How can a binder cover a patch of nonpolar side chains without stranding the polar and charged groups around it? Every such group that loses its water needs a new partner, and the nonpolar surfaces must fit closely at the same time. Here a nanobody faces that problem on the helices and loops of a large polyvalent protein associated domain-containing protein from Oscillospiraceae.

Target sequence: MKVEFTFDKEQIQQYGYTVDAVKQTILRGFVAKGLRCTSDDEPMTFTDSGHKEDFSNMWAILMALLRTDWFPKFAASCTWYDDDGTQEDVLSQAWKIQRQKMA

Starting nanobody: QLQLVESGGGLVQAGGSLRLSCTASGFAILMGWFRQGPGKEREFVASISEIRDSLNYADSVKGRFTISRDNAKNTLYLQMNSLKSEDTAVYYCAASTESKMRLPQSEDAYDYWGKGTRVTVSS

All structures and binding effects described here are computed, not measured. Residues are numbered sequentially along each chain, without an antibody numbering scheme. Each trial mutates the parent sequence, meaning the best design so far. The first parent is the starting nanobody, whose placement on the target is uncertain.

## Trial 1: Ser99Gly

Does Ser99Gly make the binder–target association less stable?

Yes, association is predicted to become less stable. Position 99 lies in CDR3, the nanobody's long third binding loop. Glycine removes a hydroxyl and frees the backbone, which may make the loop costlier to order, but neither version has a reliable pose to confirm this.

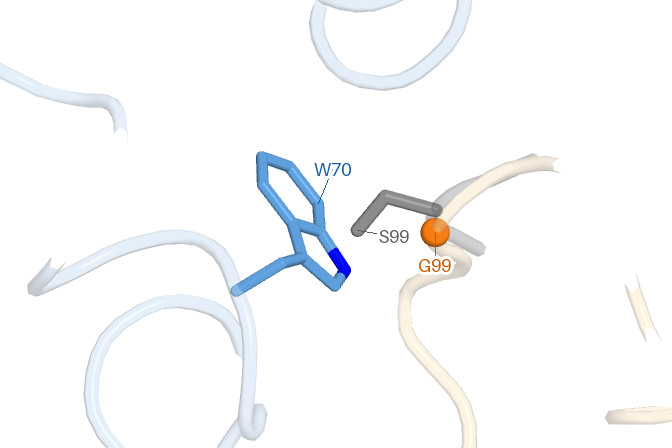
Ser99Gly near target Trp70, with the old binder laid onto the new pose, the old side chain in gray, the new residue in orange and the target's in blue. Throughout, dashed lines are the polar contacts of just the one model drawn; the discussion ignores those that don't recur across predictions.

## Trial 2: Ile51Leu+Gln105Leu

How does Ile51Leu+Gln105Leu alter the interaction with the target?

The modelled interaction is diminished. One mutation moves a side-chain branch in CDR2, and the other replaces a hydrogen-bonding amide in CDR3 with hydrocarbon. Either could be responsible, and there are no dependable contacts to compare.

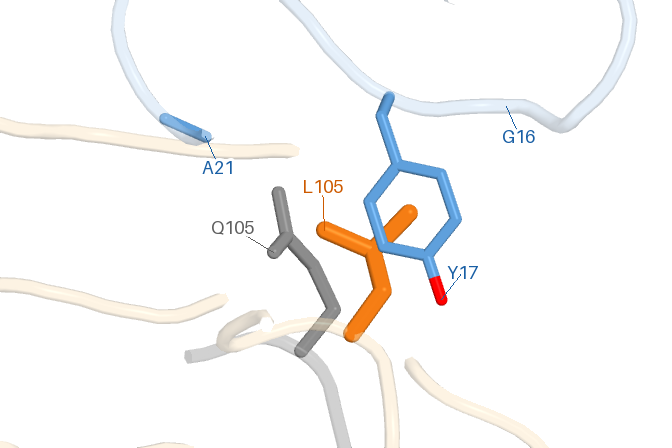
Gln105Leu with target Gly16, Tyr17 and Ala21.

## Trial 3: Leu103Phe

With Leu103Phe, is binding tightened or loosened?

Loosened, going by the prediction. This CDR3 position stays hydrophobic but gains a larger, flat ring. That suggests shape matters here, although the binder's placement remains too uncertain to identify a clash.

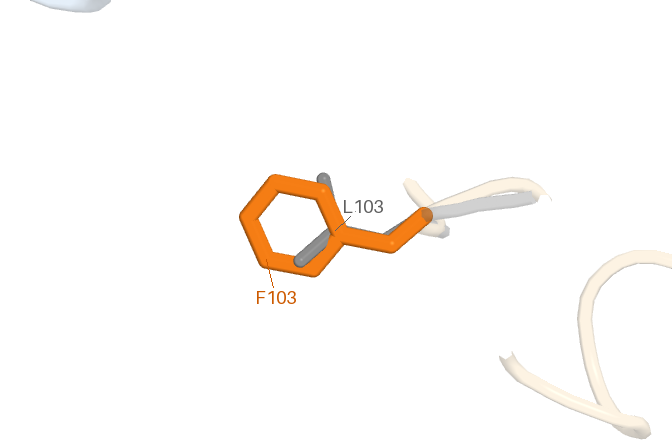
Leu103Phe, with the old binder laid onto the new pose and no target residue near enough to draw.

## Trial 4: Ile29Met+Met101Gly

If Ile29Met+Met101Gly were built, would it beat the parent sequence at binding?

Probably not; it is predicted to fall short. CDR1 trades a branched side chain for a flexible one, while CDR3 loses a hydrophobic side chain altogether. Both changes could leave the loops less well defined, but no trustworthy pose shows which matters.

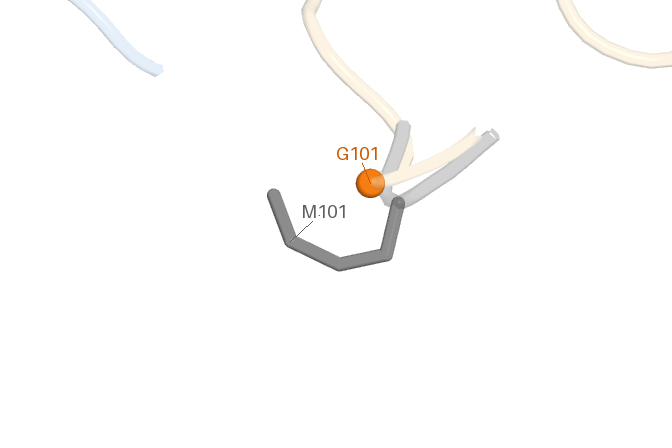
Met101Gly, with the old binder overlaid on the new pose and no target residue in drawing range.

## Trial 5: Ser99Trp

Tighter or looser binding after Ser99Trp?

Looser, as computed. A bulky indole now replaces the small hydroxyl-bearing side chain, and the pose is still unsettled. Since glycine also fares worse, excess size cannot be the whole explanation at this position.

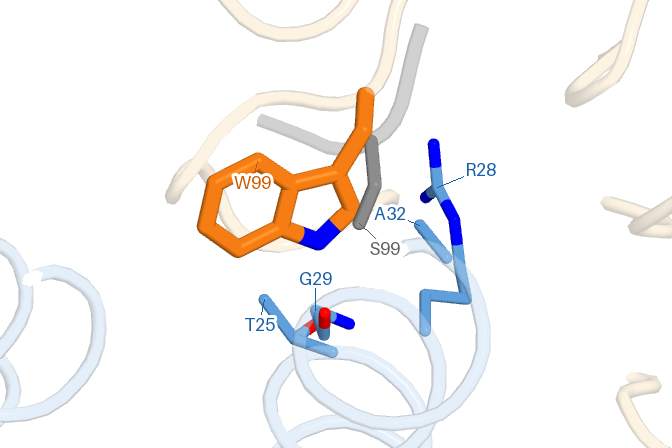
Ser99Trp with target Thr25, Arg28, Gly29 and Ala32.

## Trial 6: Ser54Thr

Would you expect Ser54Thr to loosen the binder's hold?

Yes, the predicted hold loosens. Threonine keeps the hydroxyl at this CDR2 position and adds a methyl group close to the backbone. The branch may restrict the loop unfavorably, an inference from chemistry alone.

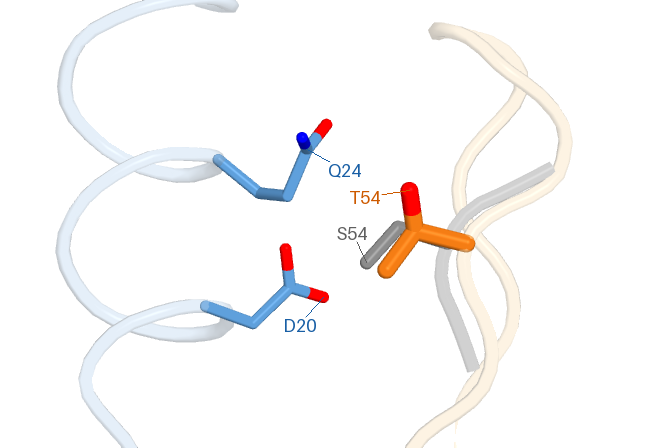
Ser54Thr with target Asp20 and Gln24.

## Trial 7: Leu103Met

Does Leu103Met destabilize the association?

Yes, the computed association is less stable. Methionine is close to leucine in volume, but it is unbranched and has more freedom to lose on binding. Reliable contacts are lacking, yet matching leucine's size seems insufficient.

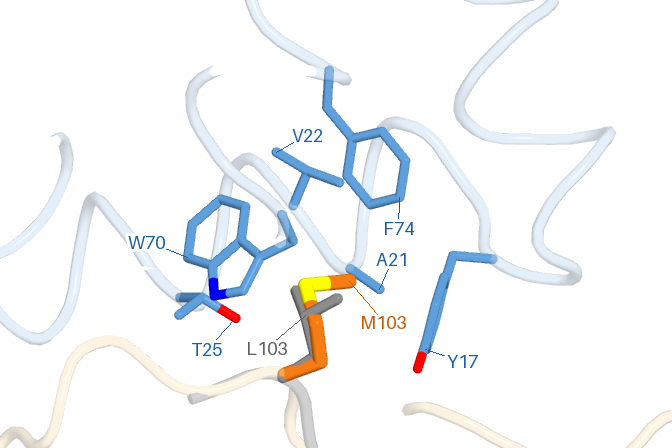
Leu103Met with target Tyr17, Ala21, Val22, Thr25, Trp70 and Phe74.

## Trial 8: Leu103Ile

What does Leu103Ile do to the interaction?

It diminishes the predicted interaction. Isoleucine has the same atoms as leucine, with the branch one carbon nearer the backbone. This points again to shape, though the uncertain poses cannot distinguish a packing effect from a change in loop conformation.

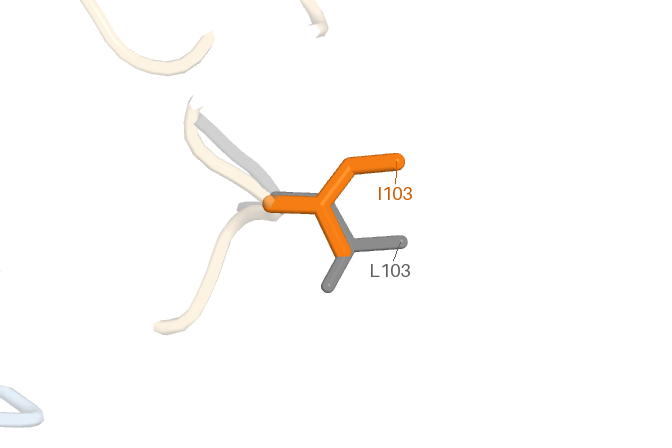
Leu103Ile, with the old binder superimposed on the new pose and no target residue close enough to show.

## Trial 9: Leu30Gln

Is binding tightened or loosened by Leu30Gln?

Loosened, by the look of the model. Glutamine puts a polar amide where CDR1 has a nonpolar tip. An amide is costlier to bury, which may account for the result, but neither pose is firm enough to tell.

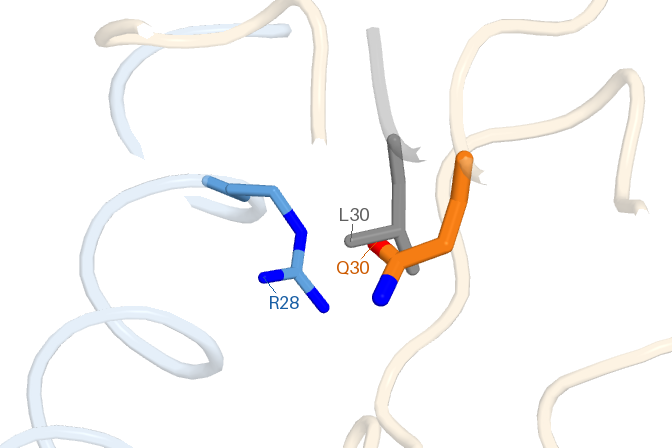
Leu30Gln with target Arg28.

## Trial 10: Ser99Arg+Leu103Ser

Would a nanobody carrying Ser99Arg+Leu103Ser bind better than the parent sequence?

Probably not; it is expected to bind less well. CDR3 gains a long, positively charged side chain and loses a hydrophobic one. With two simultaneous mutations and no settled placement, the loss cannot be assigned to either.

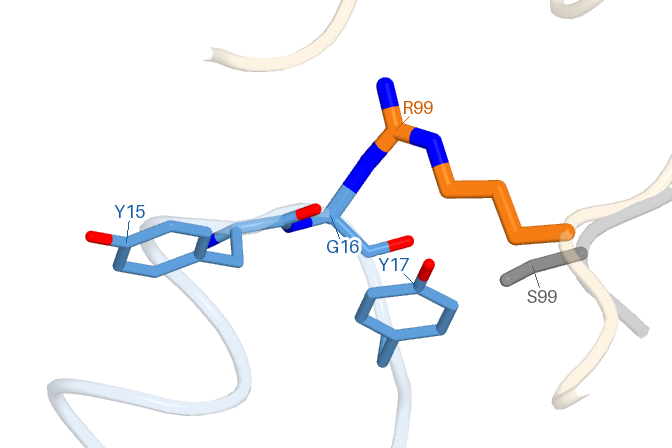
Ser99Arg with target Tyr15, Gly16 and Tyr17, the old binder laid onto the new pose.

## Trial 11: Ser54Gly

Is binding tighter or looser after Ser54Gly?

Looser, in the prediction. Removing this CDR2 side chain is unfavorable, as is enlarging it to threonine. Serine may offer a useful balance of size and flexibility, though no firm contacts explain the preference.

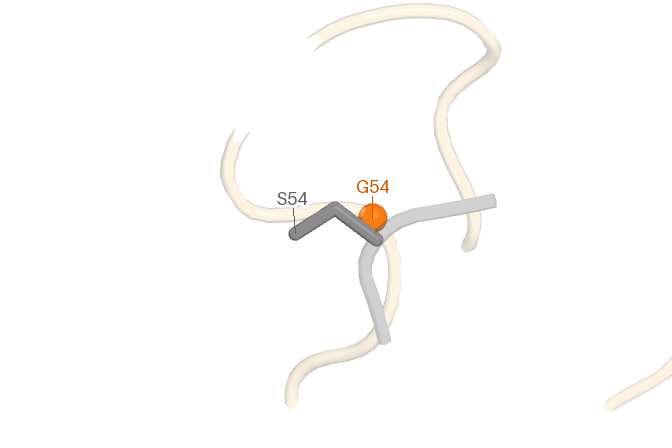
Ser54Gly, with the old binder overlaid on the new pose and no target residue near enough to draw.

## Trial 12: Leu103Tyr

Should Leu103Tyr loosen the hold on the target?

Yes, the modelled hold loosens, and the pose remains doubtful. Tyrosine shares phenylalanine's ring and adds a hydroxyl, so an aromatic side chain appears unsuitable with or without a polar tip. The starting nanobody is still the parent sequence.

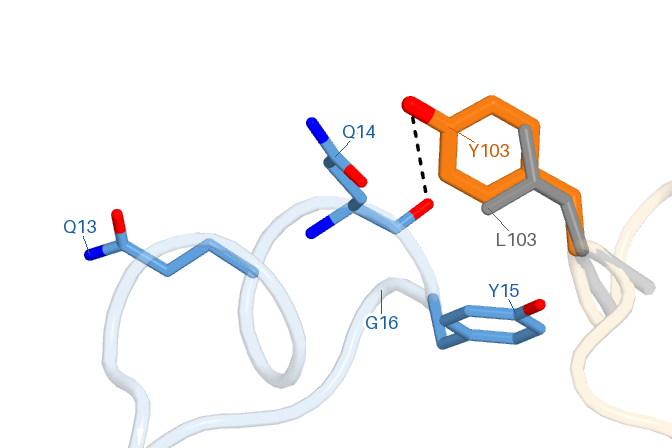
Leu103Tyr with target Gln13, Gln14, Tyr15 and Gly16, the old binder laid onto the new pose.

## Trial 13: Met101Leu

Does Met101Leu make the association less stable?

No, association is predicted to become more stable, and the binder now takes up a well-defined position. Whereas Met101 has no contacts that can be trusted, Leu101 in CDR3 rests against Ala64 and Leu65 of a target helix and makes a backbone hydrogen bond to target Trp70.

Leucine is compact, branched and less flexible than methionine. It plausibly fits this nonpolar surface more readily and helps hold the backbone in place for the hydrogen bond. Met101Leu is carried forward into the parent sequence.

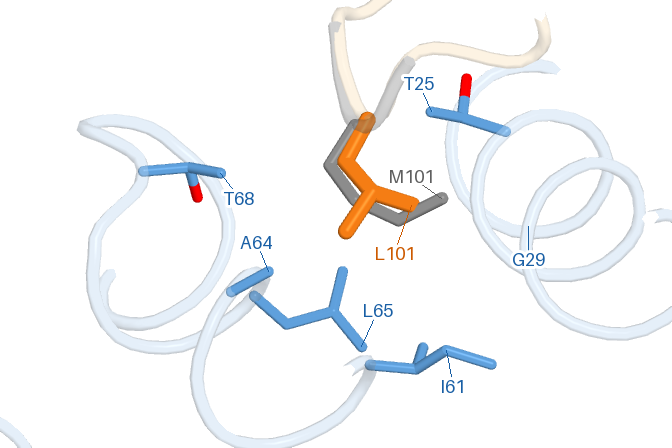
Met101Leu with target Thr25, Gly29, Ile61, Ala64, Leu65 and Thr68.

## Trial 14: Leu55Thr+Ser106Asp

How does Leu55Thr+Ser106Asp change the interaction?

The predicted interaction is greatly enhanced. In CDR2, Leu55 has no persistent contact with the target, whereas Thr55 makes a backbone hydrogen bond to target Gln24. In CDR3, Ser106 already hydrogen-bonds to target Tyr17, and Asp106 keeps that partner while also packing against it. A carboxylate is a strong hydrogen-bond acceptor, which may suit the tyrosine.

The changes reach beyond the mutated residues. Binder Ser99 gains a hydrogen bond to the backbone of target Gly29, and binder Arg102 gives up a backbone hydrogen bond to target Arg28 while forming a salt bridge with target Asp69. CDR3 seems to settle differently, but neither mutation can be credited alone. Both join the parent sequence.

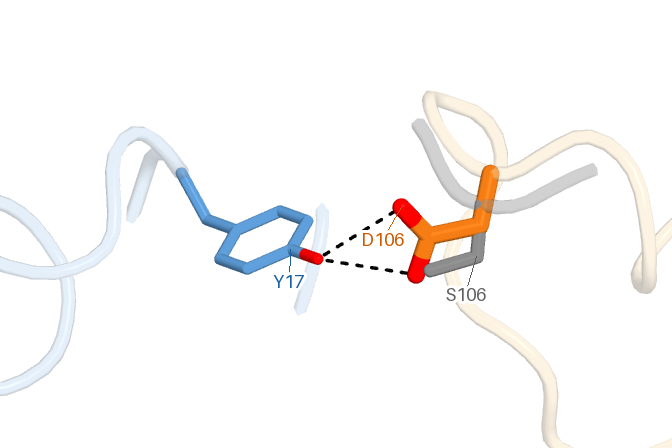
Ser106Asp with target Tyr17.

## Trial 15: Leu101Val

With Leu101Val, does binding tighten or loosen?

It loosens greatly, according to the prediction. Leu101 lies against target Ala64 and Leu65 and has its backbone hydrogen bond to Trp70, but with valine the binder can no longer be placed reliably. Valine is one carbon shorter and branches beside the backbone, so it may fail to reach the helix. Together with methionine's result, this suggests a need for both reach and shape. Leu101 stays.

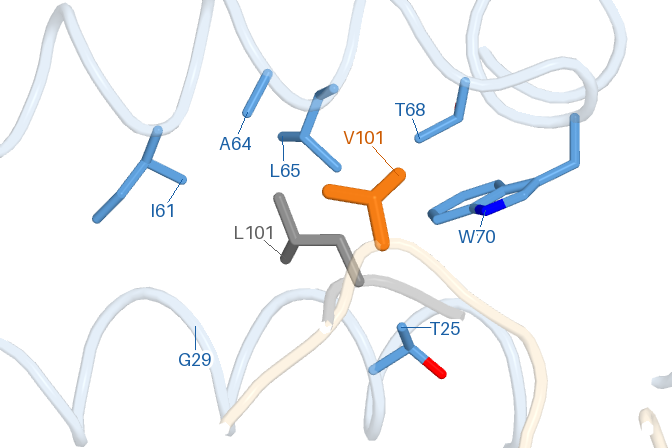
Leu101Val laid onto the earlier design's pose, with target Thr25, Gly29, Ile61, Ala64, Leu65, Thr68 and Trp70.

## Trial 16: Ser99Arg

Assuming Ser99Arg were built on the current parent sequence, would it bind better?

Probably not; it is predicted to fall far short. Ser99 hydrogen-bonds to the backbone of target Gly29, whereas the arginine variant has no dependable pose. A serine making that bond must sit close to the helix, where a long, charged side chain may find no room. The parent sequence keeps serine.

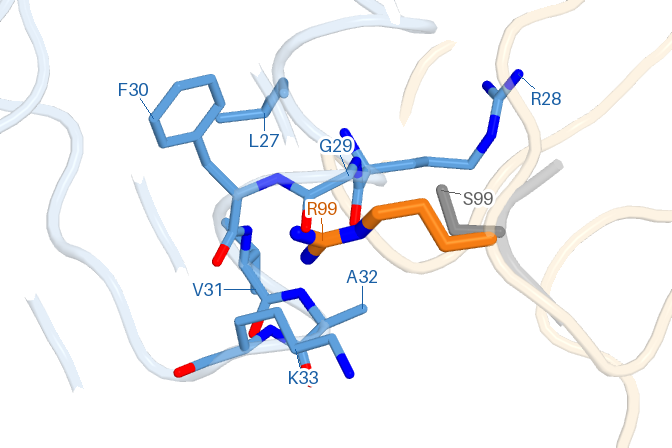
Ser99Arg laid onto the earlier design's pose, with target residues Leu27 through Lys33.

## Trial 17: Ser96Gln

Would you expect Ser96Gln to loosen the binder's hold?

No, the predicted hold tightens. Ser96, at the base of CDR3, has no lasting contact with the target, and the longer glutamine just grazes target Arg28. Meanwhile the hydrogen bond from binder Ser99 to target Gly29 disappears, so the contacts do not readily explain the gain. That bond appears dispensable, suggesting that serine's advantage at position 99 owes more to size or loop conformation. Ser96Gln is kept.

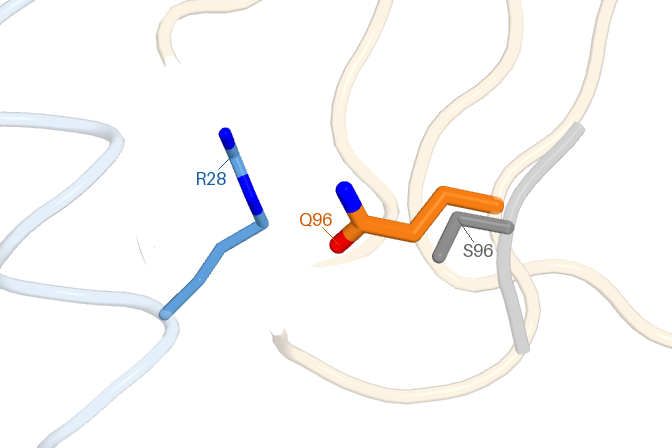
Ser96Gln with target Arg28.

## The design and its target

The best design carries Leu55Thr+Ser96Gln+Met101Leu+Ser106Asp. It is predicted to bind far better than the start, and its interface is modelled with confidence.

Final sequence: QLQLVESGGGLVQAGGSLRLSCTASGFAILMGWFRQGPGKEREFVASISEIRDSTNYADSVKGRFTISRDNAKNTLYLQMNSLKSEDTAVYYCAAQTESKLRLPQDEDAYDYWGKGTRVTVSS

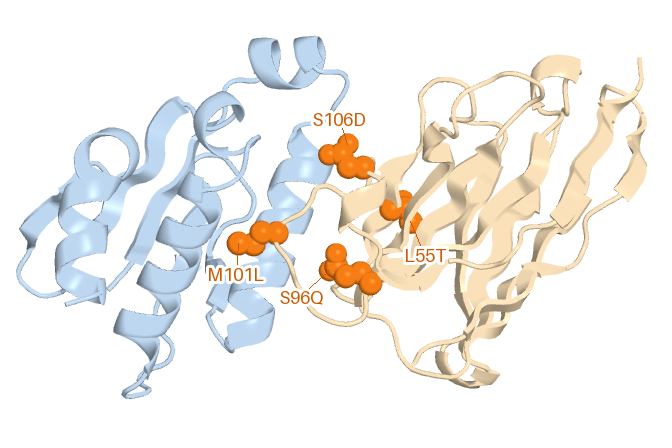
The whole final complex, with the target in pale blue, the binder in pale orange and side chains that differ from the start as orange spheres.

The predictions favor two leucines in CDR3 as the nonpolar core of the interface. Binder Leu101 covers target Ala64 and Leu65, with a backbone hydrogen bond to Trp70, and outperforms methionine and valine. Binder Leu103 nestles among target Tyr17, Val22, Thr25, Trp70 and Phe74. A close fit there could explain why phenylalanine, tyrosine, methionine and isoleucine all fare worse, although those comparisons come from designs with uncertain poses.

Around this core, the favored design supplies partners for the target's polar groups. Binder Arg102 and Arg52 form salt bridges with target Asp69 and Asp40, respectively. Binder Gln105 and Asp106 both lie against target Tyr17, the first hydrogen-bonding to the backbone of target Gly16 and the second to the tyrosine itself. Along the helix that follows, binder Asn56 hydrogen-bonds to target Gln24, binder Ser54 rests on the same residue, and binder Asn56 and Pro104 meet target Ala21. Aliphatic side chains complete the cover, with binder Leu30 against target Arg28 and binder Ile51 against target Leu27, Arg28 and Val31.

The predictions also favor glutamine at binder position 96, Thr55 and Asp106 as a pair, and small serines at 54 and 99. They argue against glycine at either serine, a branch at 54, bulk at 99, a polar amide at 30, and even conservative replacements for the leucines at 101 and 103.